User: The target is the TrfB transcriptional repressor protein domain-containing protein from Pseudomonadaceae.

Target sequence: MQPKYTAEQWDRIKPAMRNLAFATVEMARAVLVEGKRPSDVAKEVGETRQLVYAAIKRVRNVLDKHQEAGLVPVMVWLPPELAAQVMEMAKPYMDTQPAPKKAAKDA

Starting minibinder: SKKKKKLLKAFLDEFDSKSDDIIEELIKKFKKNAEKKEQEKAFKKEGDKLIKDLLKKYGLNDKKILKELKKRMAMTKEFFLDKMKGNN

Folding the sequences together gives this model.
Amino acid sequence: MQPKYTAEQWDRIKPAMRNLAFATVEMARAVLVEGKRPSDVAKEVGETRQLVYAAIKRVRNVLDKHQEAGLVPVMVWLPPELAAQVMEMAKPYMDTQPAPKKAAKDA
Amino acid sequence: SKKKKKLLKAFLDEFDSKSDDIIEELIKKFKKNAEKKEQEKAFKKEGDKLIKDLLKKYGLNDKKILKELKKRMAMTKEFFLDKMKGNN
């Protein structure tokens, strides 16, 4: 299947996916960068084809939001006070915030 | 039963693999100039044929299975149309 991104392009946009699970990002990469078939990726990772499609959709939703807003990722180490200021500045753009936490699961 | 469980697994594996075949075939057919309506019509034709052929091949007639295949085909259609939308 024809890939959508080069490895170089993927590495530049990968920071936008920081809040996504590693497995989600890797399944999406296998299809979008490596050009693998969703059914083949599902077999390789021991998951359903539907889960692979969901991973791709999550990644695309994140990337589409960042492209529409013209956002670039920033990754720096800061003292706690400065980190808080940066987070306040970023607040209007934190649309990619993880979903609200679910209640604890029944056993 | 063990035999029925093995048959269903083989069926679903083949369905998933051939669903990807449909995407690849249609991407080759519809370079970038085809209208969305033509793409949807072609996908529906190939998808309906796949469902019919595979249910016949495996001797399956369960309404639950048919509903599941239509659900999987809808997800495949979404991915195909997103791919054709110029996500490149």
């Amino acid at each position: 299947m024809q890939p959508k991104y080069t490895a170089e392009q993927w590495d530049r946009i990968k920071p936008a996916m920081r809040n996504l699970a590693f497995a989600t990002v890797e399944m999406a990469r296998a299809v979008l960068v490596e050009g693998k078939r969703p059914s083949d990726v599902a077999k390789e990772v021991g998951e359903t084809r539907q889960l692979v499609y969901a991973a791709i959709k999550r990644v695309r939703n994140v990337l589409d939001k960042h492209q529409e807003a013209g956002l670039v990722p920033v990754m720096v180490w800061l003292p706690p006070e400065l980190a808080a200021q940066v987070m306040e500045m970023a607040k209007p753009y934190m649309d990619t915030q993880p979903a609200p936490k679910k209640a604890a699961k029944d056993a | 039963s063990k035999k029925k469980k093995k048959l269903l697994k083989a069926f679903l594996d083949e369905f998933d693999s051939k669903s990807d075949d449909i995407i690849e075939e249609l991407i080759k057919k519809f370079k970038k100039n085809a209208e969305k309506k033509e793409q949807e019509k072609a996908f529906k034709k190939e998808g309906d044929k796949l469902i019919k052929d595979l249910l016949k091949k495996y001797g399956l007639n369960d309404k639950k299975i048919l509903k599941e295949l239509k659900k999987r085909m809808a997800m495949t259609k979404e991915f195909f149309l997103d791919k054709m939308k110029g996500n490149n």

All structures and binding outcomes here are computed predictions, not laboratory measurements.

The first trial changes binder Arg72 to Leu. What happens?

Expert: Arg72, in helix 3, rests against target Gln50. Predicted binding is about the same, so the starting design remains the parent sequence, the best so far, on which edits are made. Leucine keeps that contact, suggesting the charge is dispensable, while binder Asp20 loses its salt bridge to target Arg49.

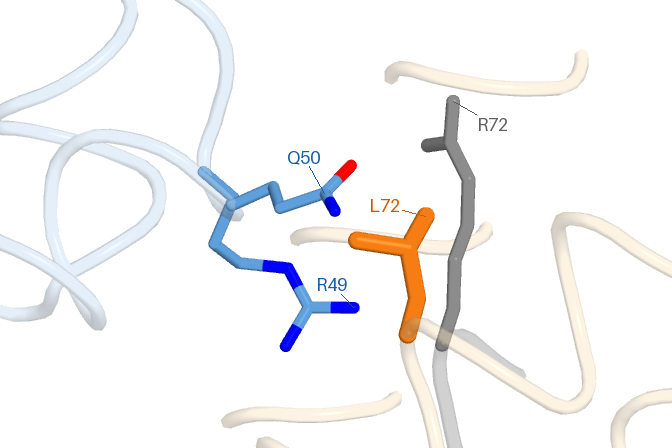
Arg72 to Leu, with the old side chain gray, the new one orange, and target Arg49 and Gln50 blue. In every panel, a dashed line is a polar contact in that particular model; the discussion ignores those that don't recur across predictions.

User: What about Ser19 to Glu?

Expert: Ser19, in helix 1, grazes target Arg49. The edit leaves predicted binding essentially unchanged and is dropped. Glutamate forms a salt bridge with that arginine, but binder Thr76 loses its hydrogen bond to it, so gains and losses may cancel.

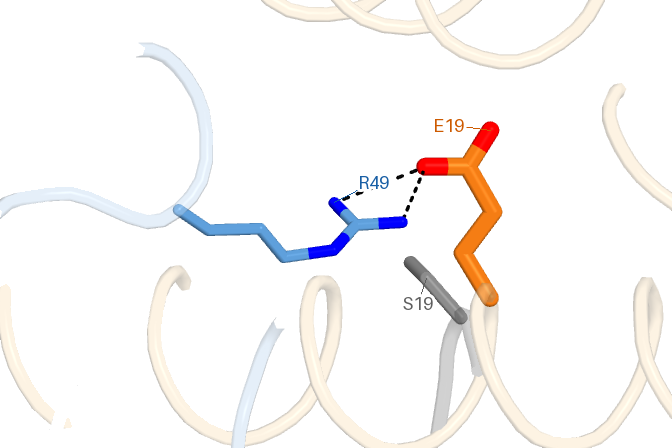
Ser19 to Glu beside target Arg49.

User: And Asp21 to Tyr with Met75 to His?

Expert: Asp21, in helix 1, pairs with target Arg37; Met75, in helix 3, lies against target Gln50 and Tyr53. Together the edits are predicted to weaken binding and are discarded. No reliable pose emerges, but losing either the charge pair or methionine's flexible packing could be responsible.

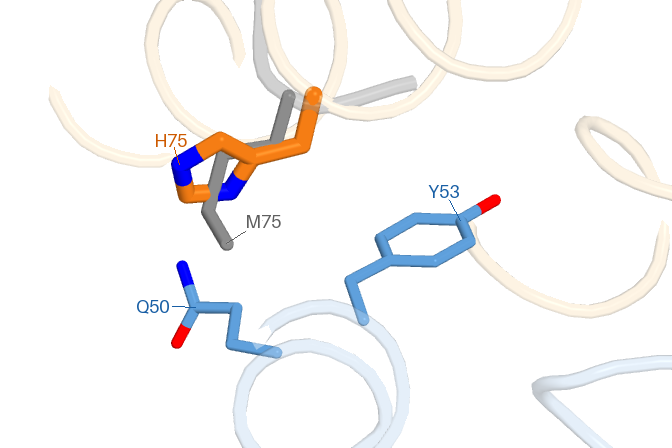
Met75 to His near target Gln50 and Tyr53.

User: How do Asp16 to Asn and Asp82 to Lys fare?

Expert: These aspartates, in helices 1 and 3, form salt bridges with target Arg49 and Arg60 respectively. Binding is predicted to weaken, so both stay. The new placement is uncertain; neutralizing one charge and reversing the other plausibly reduces attraction to the arginines.

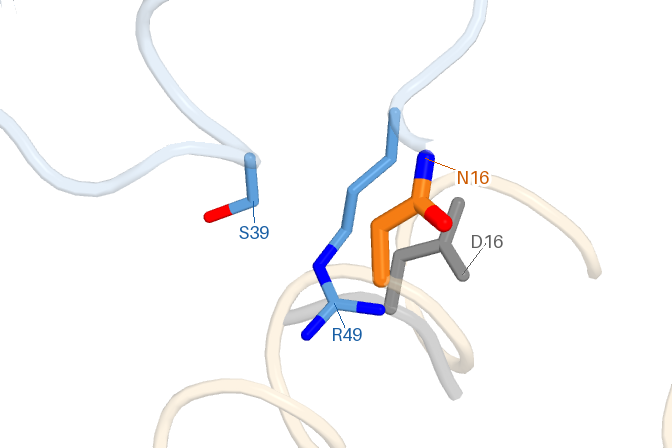
Asp16 to Asn near target Ser39 and Arg49.

User: What does Asp20 to Gln do?

Expert: From helix 1, Asp20 touches target Arg37, hydrogen-bonds to target Ser39 and Tyr53, and pairs with target Arg49. The edit is predicted to weaken binding greatly and is dropped. There is no dependable pose, but a longer, neutral side chain probably fits this polar network poorly.

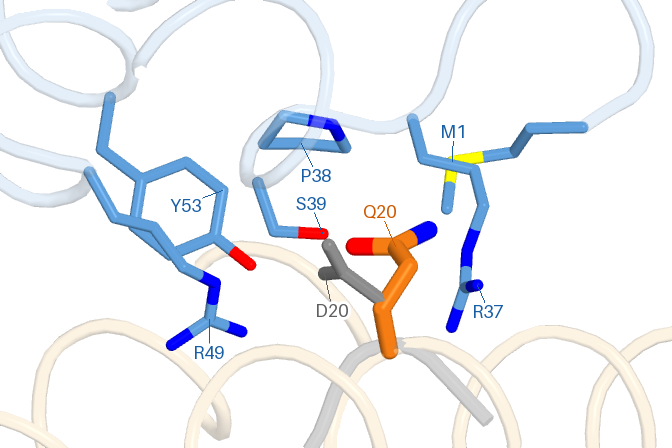
Asp20 to Gln overlaid on the earlier pose, with target Arg37, Ser39, Arg49 and Tyr53.

User: What about Asp21 to Leu with Phe79 to Arg?

Expert: Asp21 pairs with target Arg37, while Phe79, in helix 3, nestles among target Met1, Val31, Tyr53 and Ile56. Much weaker binding is predicted, and the parent sequence stands. The new contacts are uncertain. Putting a charge in that hydrophobic patch is likely costly, though the other edit may contribute.

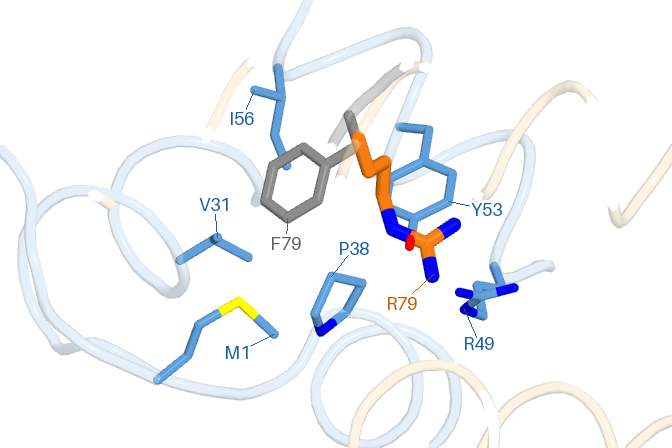
Phe79 to Arg overlaid on the earlier pose, with target Met1, Val31, Tyr53 and Ile56.

User: And Asp20 to Trp with Arg72 to Tyr?

Expert: Asp20 holds the polar network around target Ser39, and Arg72 touches target Gln50. This pair is predicted to weaken binding sharply and is discarded. No trustworthy pose results. Bulky tryptophan may disrupt the network, although this trial cannot separate the edits.

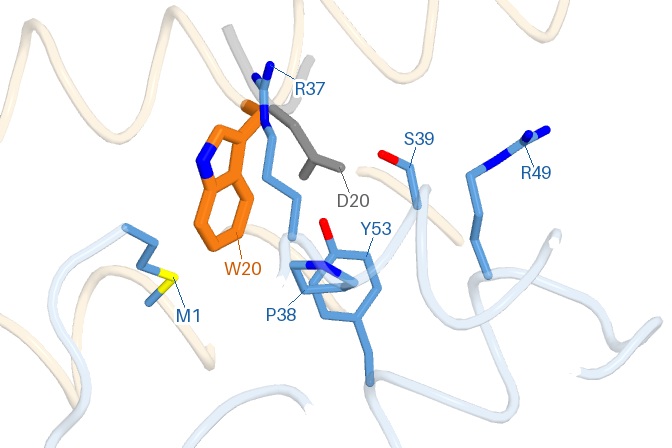
Asp20 to Trp near target Arg37, Ser39, Arg49 and Tyr53.

User: How about Asp20 to Met with Asn87 to Tyr?

Expert: Asp20 has those same polar partners; Asn87, in a loop, has no lasting target contact. Predicted binding weakens greatly, so neither edit stays. The pose is unresolved, but methionine's inability to replace aspartate's charge and hydrogen bonds would fit the other trials there.

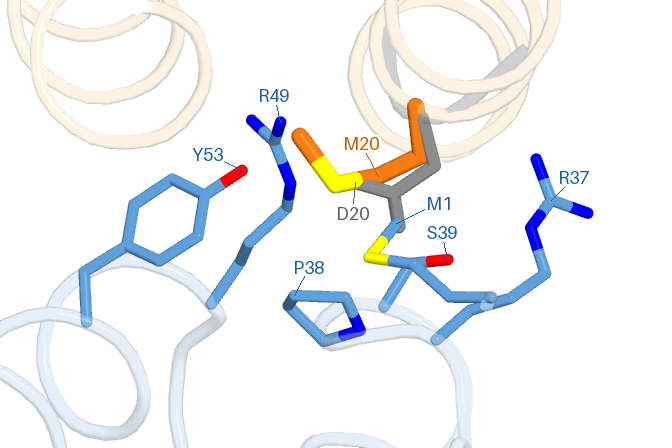
Asp20 to Met overlaid on the earlier pose, with target Arg37, Ser39, Arg49 and Tyr53.

User: What happens with Gly86 to Pro?

Expert: Gly86, in the loop after helix 3, makes no consistent target contact. The edit is predicted to strengthen binding and enters the parent sequence. Proline only brushes target Lys4, but binder Asn87 gains a hydrogen bond to that lysine's backbone. A stiffer loop may position it better.

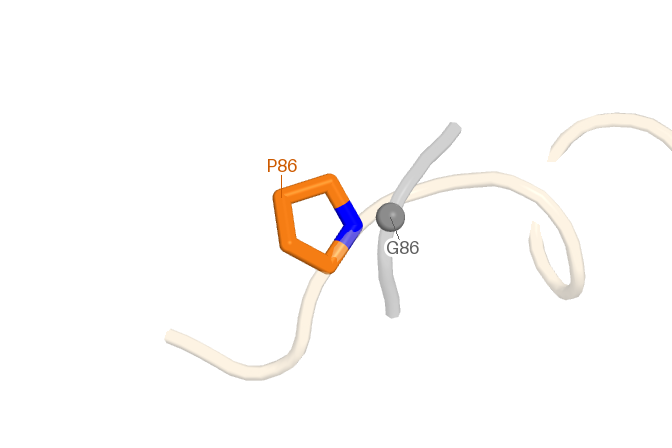
Gly86 to Pro, with no target residue close enough to draw.

User: And Lys83 to Met?

Expert: Lys83, in helix 3, hydrogen-bonds to the backbone of target Gln2. Stronger binding is predicted, and the edit carries forward. Methionine lies against target Lys4, and binder Asn87 gains contact with target Tyr5. An uncharged chain probably suits the neighboring lysine better than another positive charge.

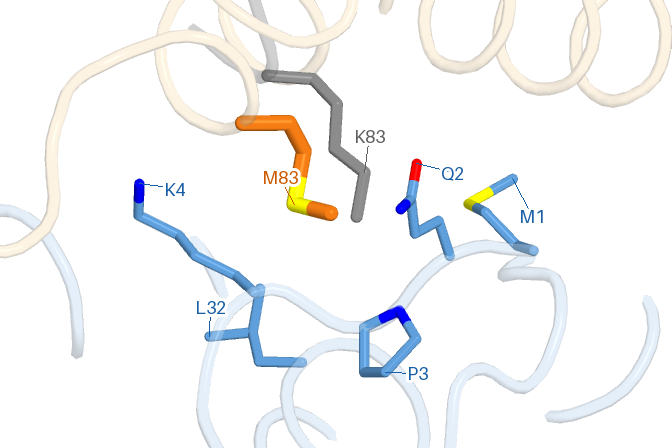
Lys83 to Met near target Gln2, Lys4 and Leu32.

User: What about Met83 to Tyr?

Expert: Met83 leans on target Lys4. Tyrosine is predicted to weaken binding, so methionine stays. It adds hydrogen bonds to target Gln2 and Lys4 and reaches target Leu32, while binder Ile27 loses contact with that glutamine. These contacts do not readily explain the decline.

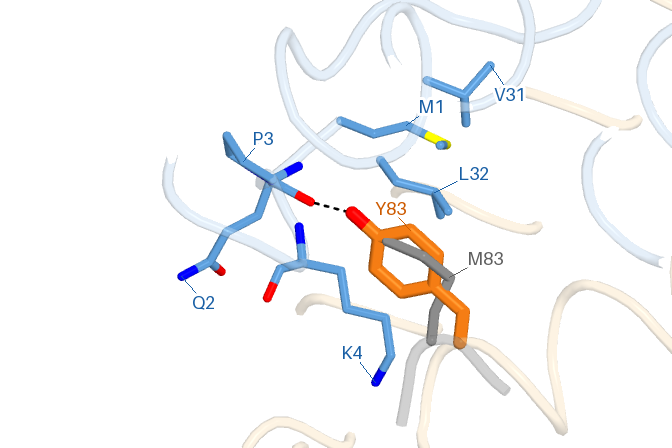
Met83 to Tyr near target Gln2, Lys4 and Leu32.

User: How do Lys77 to Ala and Pro86 to Phe fare?

Expert: Lys77, in helix 3, has no stable target partner, and Pro86 skims target Lys4. The edits are predicted to weaken binding greatly and are dropped. Phenylalanine reaches target Lys4, Leu32, Ile56 and Arg60, but binder Met75 and Glu78 lose packing against target Tyr53 and Lys57 respectively. Helix 3 may sit differently, through either edit.

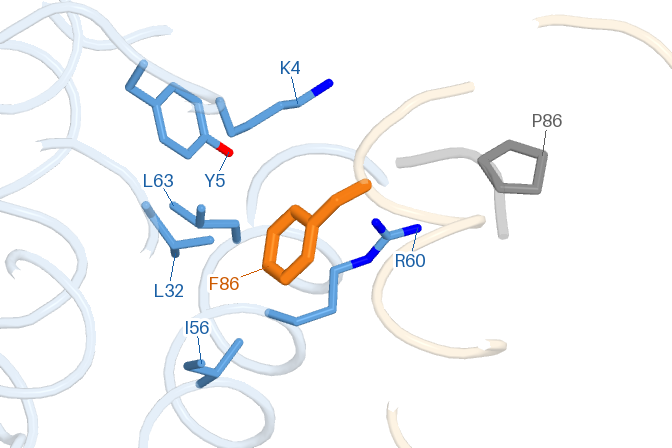
Pro86 to Phe near target Lys4, Leu32, Ile56 and Arg60, with the old binder overlaid on the new pose.

User: And Ile23 to Val with Lys31 to Pro?

Expert: Ile23, in helix 1, touches target Met1; Lys31, in a loop, has no persistent target contact. Binding is predicted to strengthen, and both edits join the parent sequence. Valine keeps the contact and proline adds none, so the interface offers no clear explanation. Loop stiffening is one possibility.

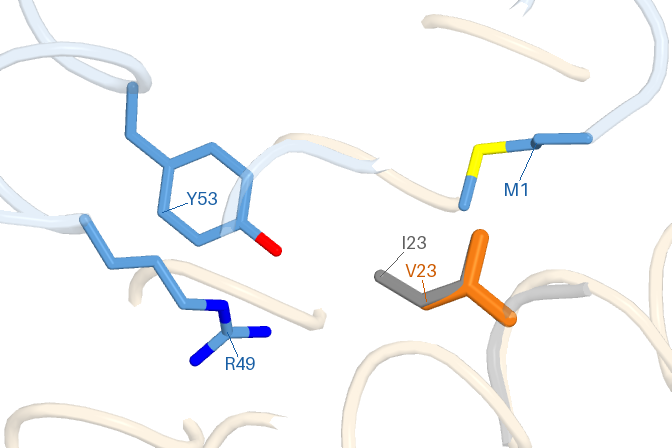
Ile23 to Val near target Met1, Arg49 and Tyr53.

User: What about Asp82 to Glu with Met83 to Ala?

Expert: Asp82 pairs with target Arg60, close to the like charge of target Asp64, and both binder residues contact target Lys4. The prediction is weaker binding, so neither edit is kept. Glutamate retains the salt bridge but loses a backbone hydrogen bond to the lysine, which alanine scarcely reaches. Either loss could matter.

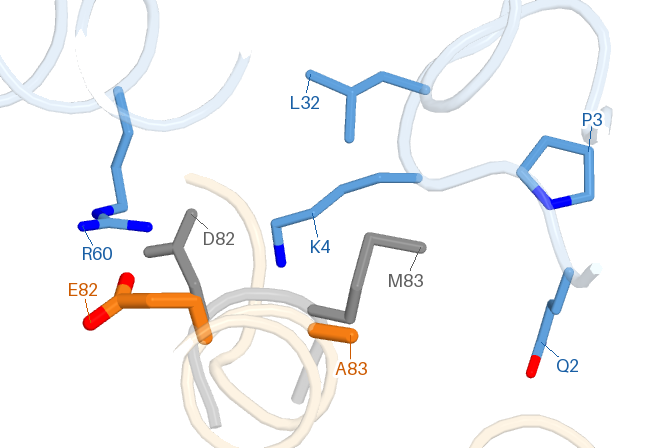
Asp82 to Glu and Met83 to Ala near target Lys4, Leu32 and Arg60.

User: What does Arg72 to Gln do?

Expert: Arg72 still rests on target Gln50. Predicted binding hardly changes, and the parent sequence stands. Glutamine adds a hydrogen bond to that residue, perhaps offset by binder Asp20 losing its salt bridge to target Arg49.

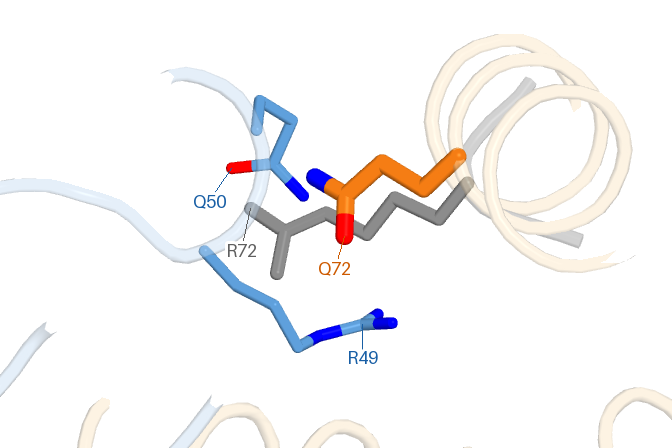
Arg72 to Gln beside target Arg49 and Gln50.

User: And Asp21 to Glu?

Expert: Asp21 forms a salt bridge with target Arg37. Binding is predicted to stay level, so aspartate remains. Glutamate only grazes the arginine, and binder Ser17 loses its backbone hydrogen bond there, while binder Asp20 gains contact with target Pro38. This particular bridge seems dispensable.

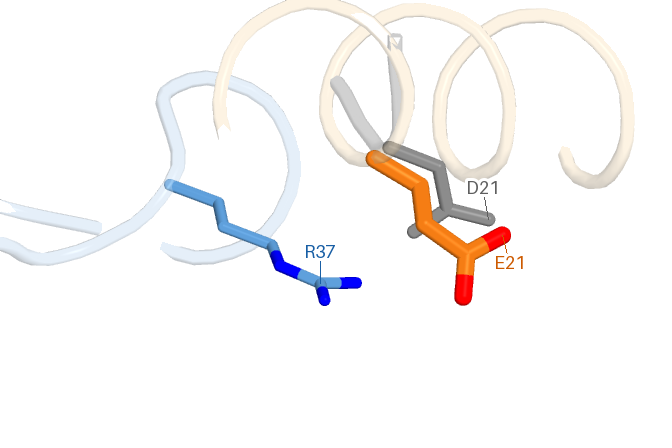
Asp21 to Glu beside target Arg37.

User: How about Asp16 to Trp?

Expert: Asp16 lies against target Arg49 in a salt bridge. The edit is predicted to weaken binding and is discarded. Tryptophan keeps the packing without the charge pair, and binder Thr76 loses its hydrogen bond to the arginine, suggesting bulk cannot replace these polar contacts.

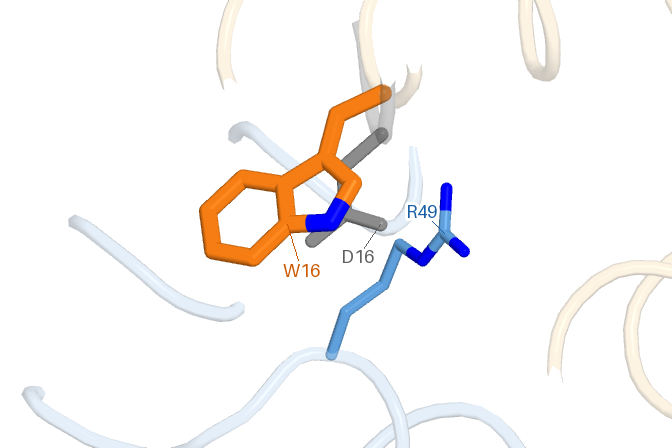
Asp16 to Trp beside target Arg49.

User: What about Ile27 to Met with Arg72 to Gln?

Expert: Ile27, in helix 1, touches target Gln2, and Arg72 touches target Gln50. The pair is predicted to strengthen binding and is kept. Met27 brushes target Met1 and Gln2, while Gln72 hydrogen-bonds to target Gln50. Binder Thr76 and Met83 gain packing against target Tyr53 and Leu32 respectively, though binder Asp20 loses its bonds to target Arg49 and Tyr53. Since Gln72 alone makes little difference, the benefit probably comes from Met27 or the combination.

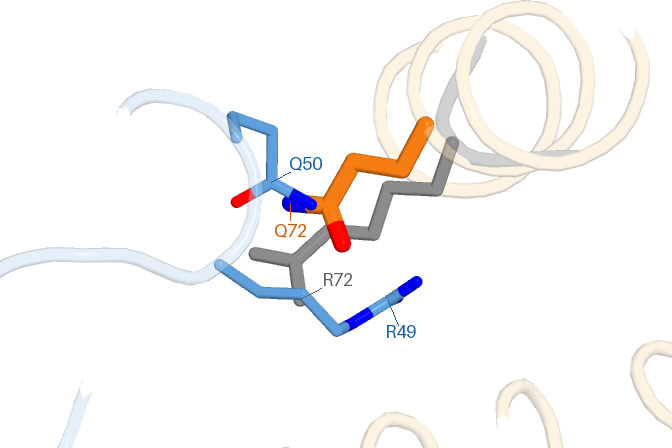
Arg72 to Gln near target Arg49 and Gln50.

User: Which design is best overall, and what does this target want?

Expert: The best combines Ile23 to Val, Ile27 to Met, Lys31 to Pro, Arg72 to Gln, Lys83 to Met and Gly86 to Pro. It is predicted to bind far more strongly than the start, with a confidently modelled interface.

Its sequence: SKKKKKLLKAFLDEFDSKSDDIVEELMKKFPKNAEKKEQEKAFKKEGDKLIKDLLKKYGLNDKKILKELKKQMAMTKEFFLDMMKPNN

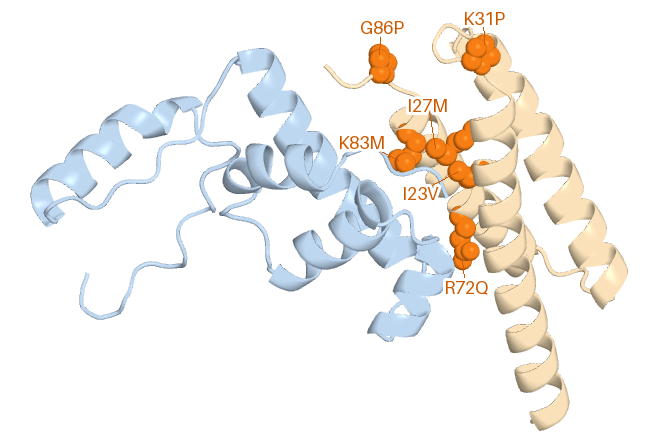
The whole final complex, with the target pale blue, the binder pale orange, and side chains that differ from the start as orange spheres.

The predictions favor acidic binder residues facing the target's positive charges: Asp16 at Arg49, Asp20, Asp21 and Glu24 at Arg37, Glu78 at Lys57, and Asp82 at Arg60. Binder Asp20, which also hydrogen-bonds to target Ser39, appears especially sensitive.

They also favor hydrophobic packing, with binder Phe79 in the patch around target Val31 and Tyr53, binder Met75 nearby, and binder Met83 against target Lys4 and Leu32. Proline suits binder position 86, while position 72 tolerates arginine, leucine or glutamine.

On the binder, the predictions argue against replacing Asp20, removing the acid at 16, or putting tyrosine at 83. Less certainly, because these edits come paired with others, they disfavor positive charges at 79 or 82 and phenylalanine at 86.